Biochemist: A phenylalanine sits in a loop at this site on the target, a NUDIX domain-containing protein from Actinomycetota. Its partner is a 76-residue helical minibinder.

Target: MNPLSLRPAVRGLVIDTDERILLVRLVFPHGAWWVLPGGGIAEGETDIDALHRELAEEIGITSPHIGALVWNRTHVFDVVDSDGVQWQGQRETVYIVRTEPFAPAPHMSPEELTAENISEIRWWTMNELHTHAGPDHLSPTDLAVHVETILRQGIPHTPFEISNIAD

Starting binder: MEELIASLKEIKEDLREGKITLTEAASLFQAEVRNNDDPDEESKKEFDRQFFFAIIMGDDDEIIVEFMEDYLEELQ

The predicted pose of the binder on its target:
Amino acid sequence: MNPLSLRPAVRGLVIDTDERILLVRLVFPHGAWWVLPGGGIAEGETDIDALHRELAEEIGITSPHIGALVWNRTHVFDVVDSDGVQWQGQRETVYIVRTEPFAPAPHMSPEELTAENISEIRWWTMNELHTHAGPDHLSPTDLAVHVETILRQGIPHTPFEISNIAD
Amino acid sequence: MEELIASLKEIKEDLREGKITLTEAASLFQAEVRNNDDPDEESKKEFDRQFFFAIIMGDDDEIIVEFMEDYLEELQ
Repeated sequence: MNPLSLRPAVRGLVIDTDERILLVRLVFPHGAWWVLPGGGIAEGETDIDALHRELAEEIGITSPHIGALVWNRTHVFDVVDSDGVQWQGQRETVYIVRTEPFAPAPHMSPEELTAENISEIRWWTMNELHTHAGPDHLSPTDLAVHVETILRQGIPHTPFEISNIAD
Repeated sequence: MEELIASLKEIKEDLREGKITLTEAASLFQAEVRNNDDPDEESKKEFDRQFFFAIIMGDDDEIIVEFMEDYLEELQ
């Protein structure tokens, strides 16, 4: 049995000392999603290298304190990416990144932000996450529950596997 | 363009009737768009980018179905 060809990706759960979470708004013609900052892991990069690059690009921090791996997220789904490469899914690793409050300042031009579909970057309070009622989507859908679990119970001994279970 | 639209409608109907799974439908849908001559190359690249996003960022199969339906409506 051959292993699945999964596109590797990494994201940061960026939490400040006020327990706010930094999210990036991606906008497409059919909807908008608030996602953790991050992206694909390039050939020759480690996941930590990629996370440093993505955080600098998207939110403007250059010396983040990258903590533990807290979640894994796997999609098994045949797909062709924007470069024409065929995948059997994606595997994301998510690291906690604790920080002091700051105003996000992406190291991307307006043209680069538009090319990445980024329309807004801002801090969310836990109350905002729990009470969010659309129309934008949160990704993962149960983000508030997952973050609250970290805050209440601490870093899990084994990273939690986030599944694509719809309610 | 008429040929592409007909093929995509058939995939959507096969999915509705349970003849194929969502994963199979999505794969066929992307392949039909990619391999057809009617959308120009720039439009194909944009479709691939949007569809890839819908698949990997969506937690809900409904988002993928809605994307396919919306794209088919835009072609018509």

Structural biologist: That is target F77, which the binder's A26, I55 and I64 rest against. All structures and outcomes here are model predictions, untested by experiment.

Biochemist: Might T23→Y with M57→D weaken predicted binding?

Structural biologist: Yes, greatly, leaving no reliable pose. T23 only grazes the target, but M57 in helix 3 lies against target R11 and V35. Aspartate may suit that nonpolar contact poorly, though either replacement could be responsible.

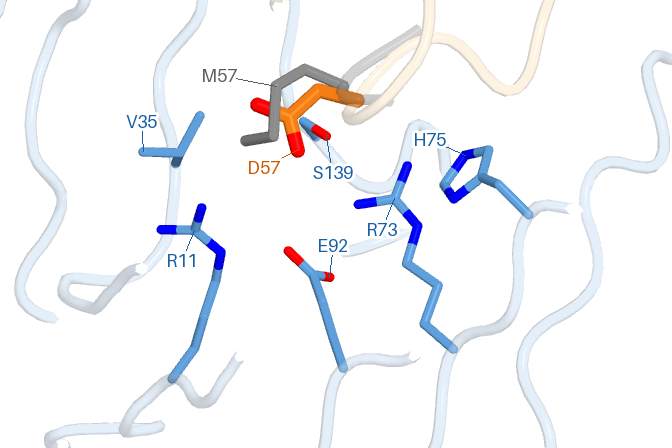
M57→D overlaid on the earlier pose near target R11, V35 and S139, with the old side chain gray, the new orange and target residues blue. In every panel, a dashed line is a polar contact in that particular model; the discussion ignores those that don't recur across predictions.

Biochemist: Can I order T23→Q with I63→H without losing predicted binding?

Structural biologist: Yes, it should improve greatly, and this becomes the baseline. In helix 2, the longer glutamine reaches target F77 and D78, hydrogen-bonding to the D78 backbone, and binder L22 joins in against F77. In helix 4, histidine keeps isoleucine's contact with target W33 and adds H137. Both replacements plausibly help.

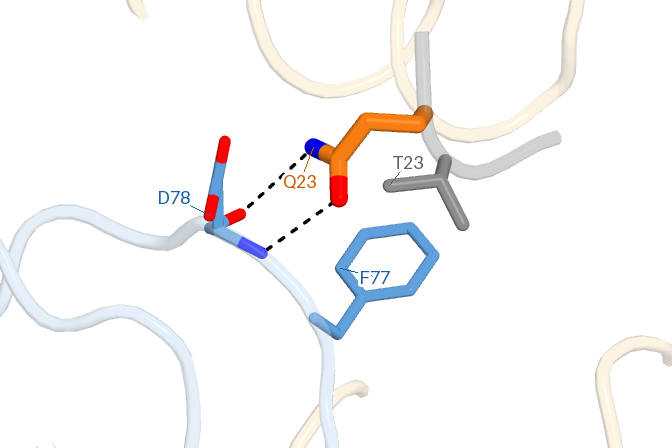
T23→Q beside target F77 and D78.

Biochemist: Does Q23→Y with Q30→M make a weaker binder in the model?

Structural biologist: Yes, far weaker, with no dependable pose. The glutamines hydrogen-bond to the target backbone at D78 and V80. Methionine cannot stand in for an amide, and tyrosine has a very different shape, so both bonds are probably lost.

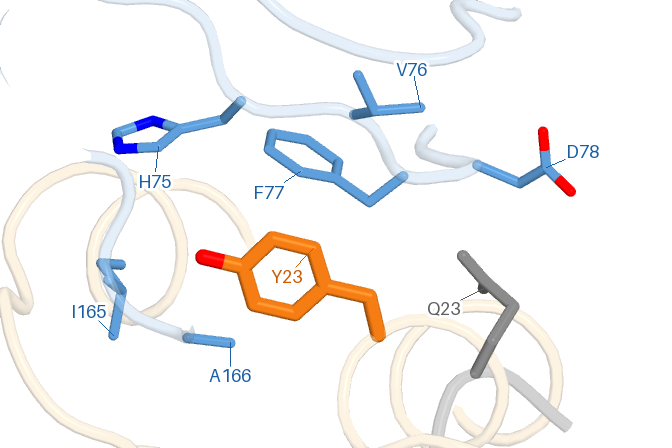
Q23→Y near target V76, F77 and D78.

Biochemist: How do I55→S and I56→D alter predicted recognition?

Structural biologist: It worsens sharply. In helix 3, serine keeps isoleucine's contact with target F77 but loses V79. Aspartate still touches target Q90 and forms a salt bridge with R11, yet sits near the like-charged E92. Binder M57 also loses its backbone hydrogen bonds. The salt bridge apparently cannot repay these costs.

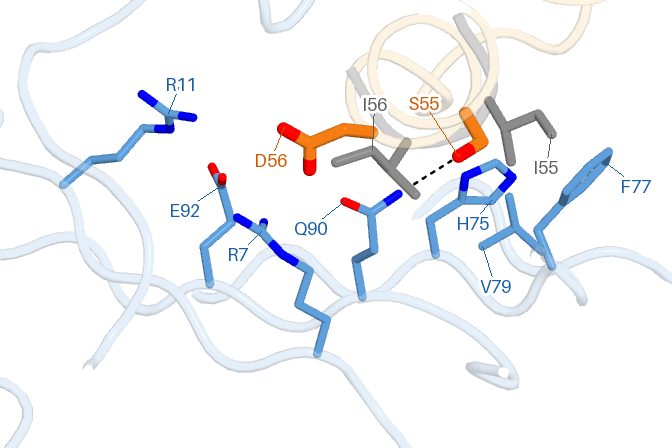
I55→S and I56→D among target R11, F77, V79, Q90 and E92.

Biochemist: Is complex formation favoured or disfavoured by G58→S?

Structural biologist: Favoured, the model says, so we carry it forward. This loop glycine hydrogen-bonds through its backbone to target H75. Serine instead leans on target W33, while binder I55 bonds to H75, and F53 and I56 gain target V35 and V79. A less flexible loop may seat helix 3 better.

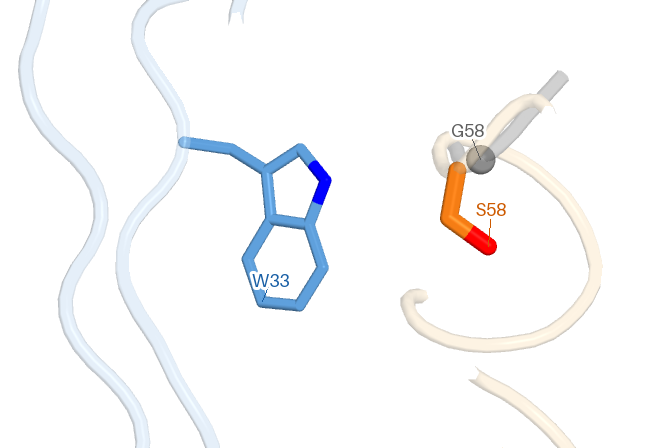
G58→S beside target W33.

Biochemist: Might L22→E with I56→D weaken predicted binding?

Structural biologist: Yes, severely; no convincing pose emerges. In the baseline, L22 covers target F77, and I56 nestles among target H75, V79, G89 and Q90. Both replacements put charge into these packed contacts, a likely cost.

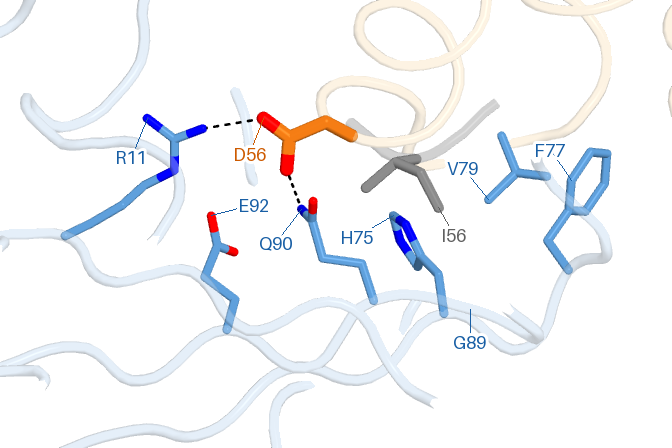
I56→D near target H75, V79, Q90 and E92.

Biochemist: Can I safely order M57→K with I64→Y?

Structural biologist: No, predicted binding drops steeply, and the pose becomes uncertain. M57 touches target V35 and E92, while I64 in helix 4 touches target F77. Lysine's charge or tyrosine's bulk could be the trouble.

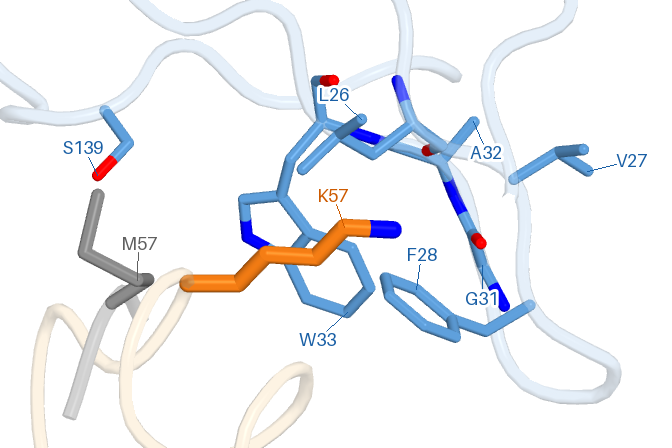
M57→K overlaid on the earlier pose near target L26, W33 and S139.

Biochemist: Does Q23→K with E46→D make a weaker binder in the model?

Structural biologist: Yes, much weaker. Lysine stays on target F77 but trades the D78 contacts for a hydrogen bond to the V76 backbone. In helix 3, E46 only brushes target N117, and aspartate has no lasting contact. Binder F52, F53 and I55 each lose an interaction, suggesting that the helix shifts.

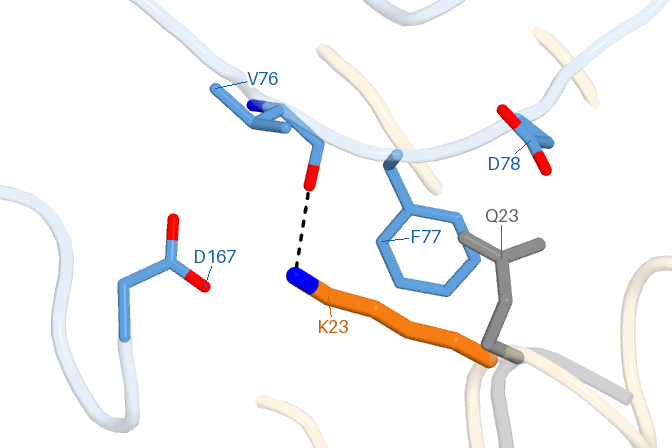
Q23→K near target V76, F77 and D78.

Biochemist: How do I55→V and D70→A alter predicted recognition?

Structural biologist: It improves, giving a new baseline. Valine preserves the contacts with target H75, F77 and V79. In helix 4, aspartate scarcely reaches target H30, whereas alanine settles against P29 and H30, and binder F67 gains P29. Shedding the charge may allow a closer approach, although binder F53 loses target L26 and W33, and neither replacement is assessed alone.

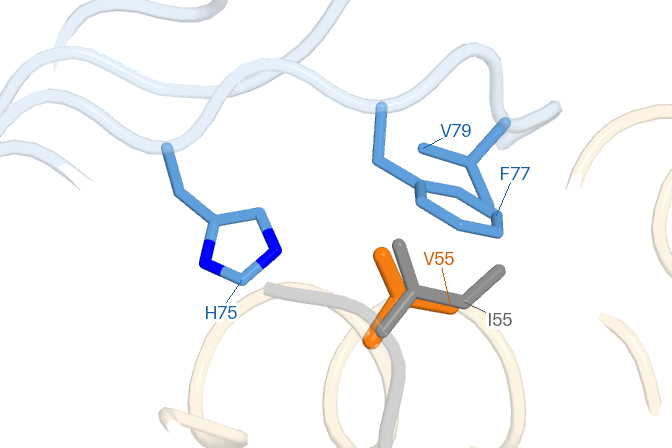
I55→V beside target H75, F77 and V79.

Biochemist: Is complex formation favoured or disfavoured by L22→Y?

Structural biologist: Strongly disfavoured in the prediction. Leucine sits against target F77, while tyrosine hardly meets it. The larger, rigid ring presumably cannot fit the same way.

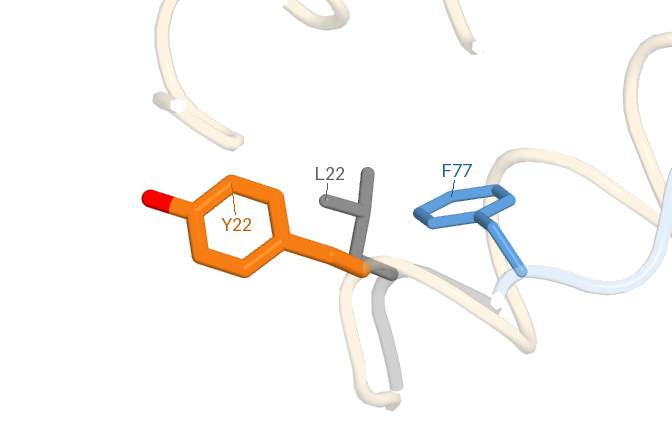
L22→Y beside target F77.

Biochemist: Might F52→M with A54→S weaken predicted binding?

Structural biologist: Yes, greatly. In helix 3, methionine keeps phenylalanine's contacts with target R7, V79 and D81 but misses W87, and binder V55 loses V79. Position 54 only skims the target around H30 either way. These modest changes do not readily explain so large a drop.

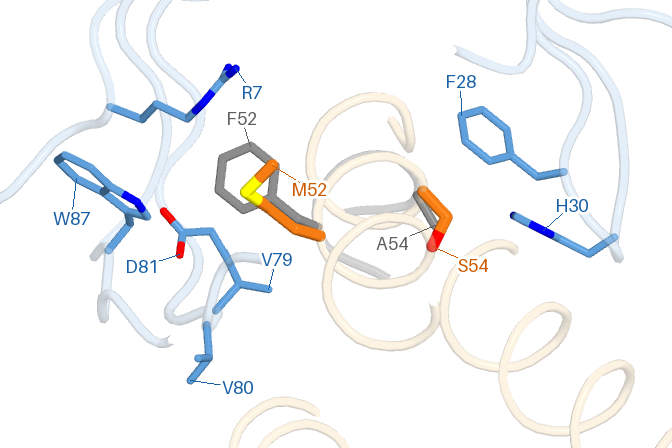
F52→M and A54→S near target R7, H30, V79 and W87.

Biochemist: Can I safely order A54→S with M57→A?

Structural biologist: No, expected binding falls sharply, with no trustworthy pose. M57 now spans target L26, W33 and V35, which alanine is probably too short to do. The serine may share the blame.

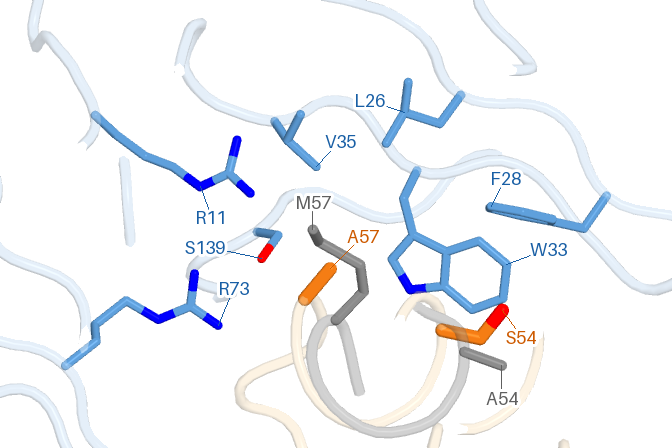
A54→S and M57→A near target L26, F28, W33 and V35.

Biochemist: Does Q50→D with F53→L make a weaker binder in the model?

Structural biologist: Yes, weaker. In helix 3, aspartate turns a glancing contact with target N117 into a hydrogen bond, and leucine keeps phenylalanine's contact with target F28. However, binder R49 loses target S82 and V55 loses V79. Leucine may cover F28 less well, but the cause is unclear.

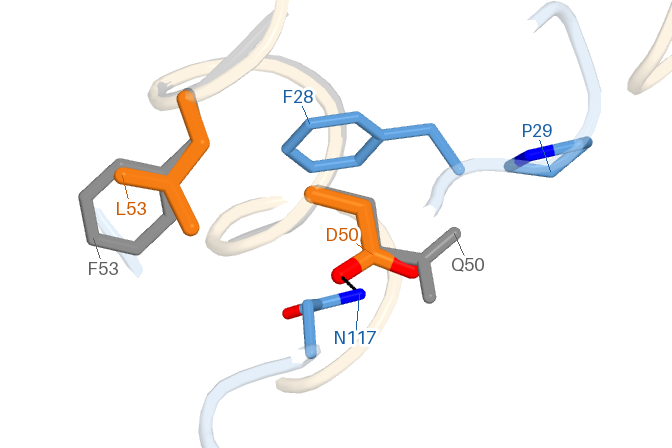
Q50→D and F53→L near target F28, P29 and N117.

Biochemist: How do A54→S and I56→F alter predicted recognition?

Structural biologist: It worsens. Serine again just skims target F28 and H30. Phenylalanine adds target H75, V79 and G89 to isoleucine's Q90 contact, but binder V55 loses V79 and S58 loses its backbone bond to H75. The ring may displace its neighbours, or the serine may be responsible.

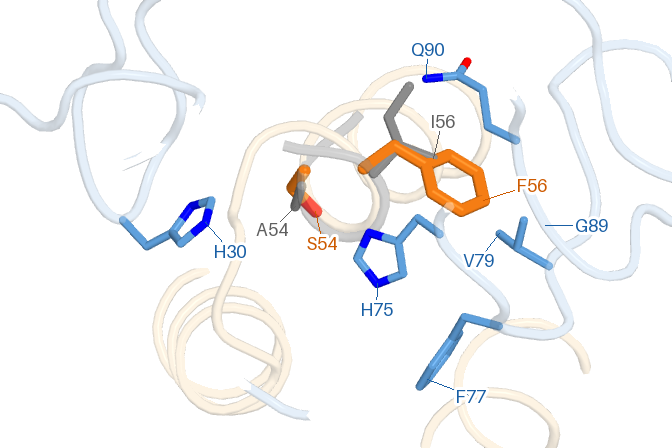
A54→S and I56→F near target H30, H75, V79 and Q90.

Biochemist: Is complex formation favoured or disfavoured by F52→M alone?

Structural biologist: Neither; the prediction is about the same, and the baseline stays. Methionine reaches target R7, V79, D81 and W87, as phenylalanine does, though binder R49 and V55 each lose a contact. That points to A54→S, alone or in combination, as the earlier pair's problem. Serine's poorer helix-forming tendency may matter.

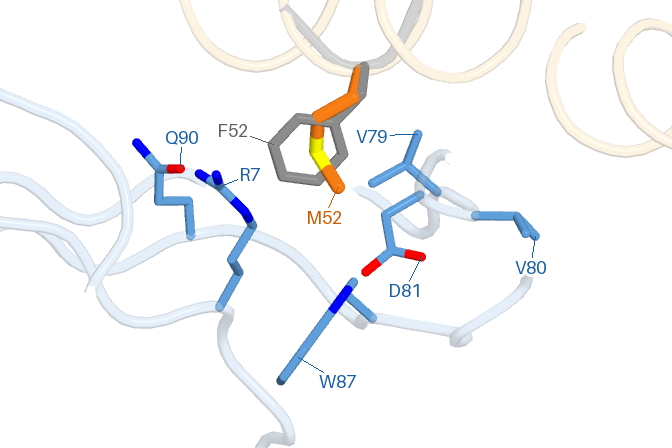
F52→M among target R7, V79, D81 and W87.

Biochemist: Might D60→E weaken predicted binding?

Structural biologist: No, it is roughly equivalent, so we keep the baseline. This loop position has no sustained target contact with either side chain, and the charge is unchanged.

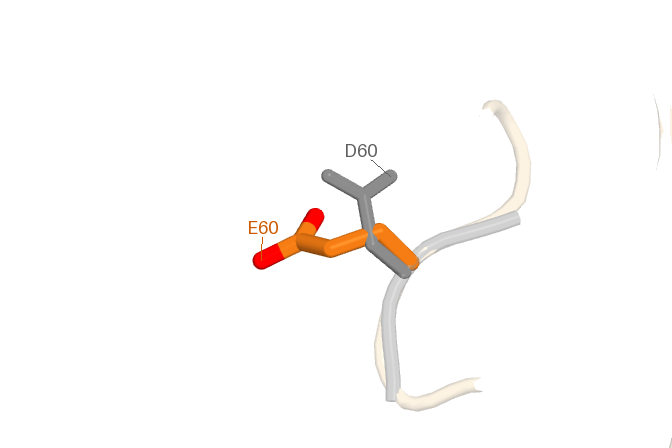
D60→E, with no target residue close enough to draw.

Biochemist: Which design comes out best, and what does this target want?

Structural biologist: The one carrying T23→Q, I55→V, G58→S, I63→H and D70→A, predicted to bind far better than the start, with a confidently modelled interface.

Final binder: MEELIASLKEIKEDLREGKITLQEAASLFQAEVRNNDDPDEESKKEFDRQFFFAVIMSDDDEHIVEFMEAYLEELQ

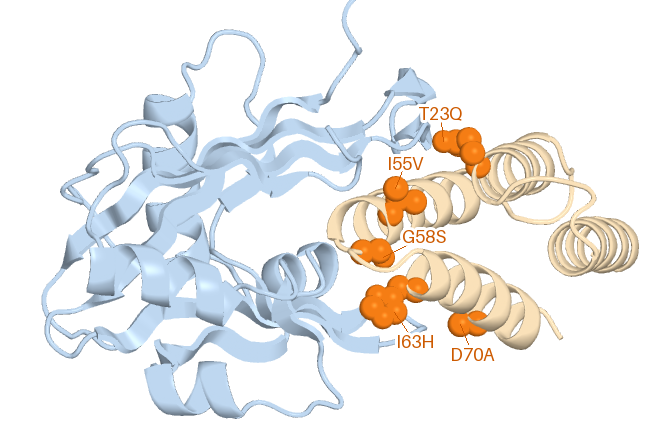
The final complex, target pale blue and binder pale orange, with side chains that differ from the start as orange spheres.

The predictions favour compact nonpolar side chains at binder 22, 26, 55 and 64 around target F77, and glutamines at 23 and 30 bonding to the target backbone. Helix 3 suits phenylalanine or methionine at 52, isoleucine at 56, and methionine at 57 against target L26, W33 and V35. In the loop, serine beats glycine at 58, and D59 pairs with target R73. The best design also sets H63 against target W33 and H137, and A70 against P29 and H30.

They argue against tyrosine at 22 and, less certainly because these come only in pairs, tyrosine or lysine at 23, serine at 54, aspartate at 56, and charged or tiny side chains at 57.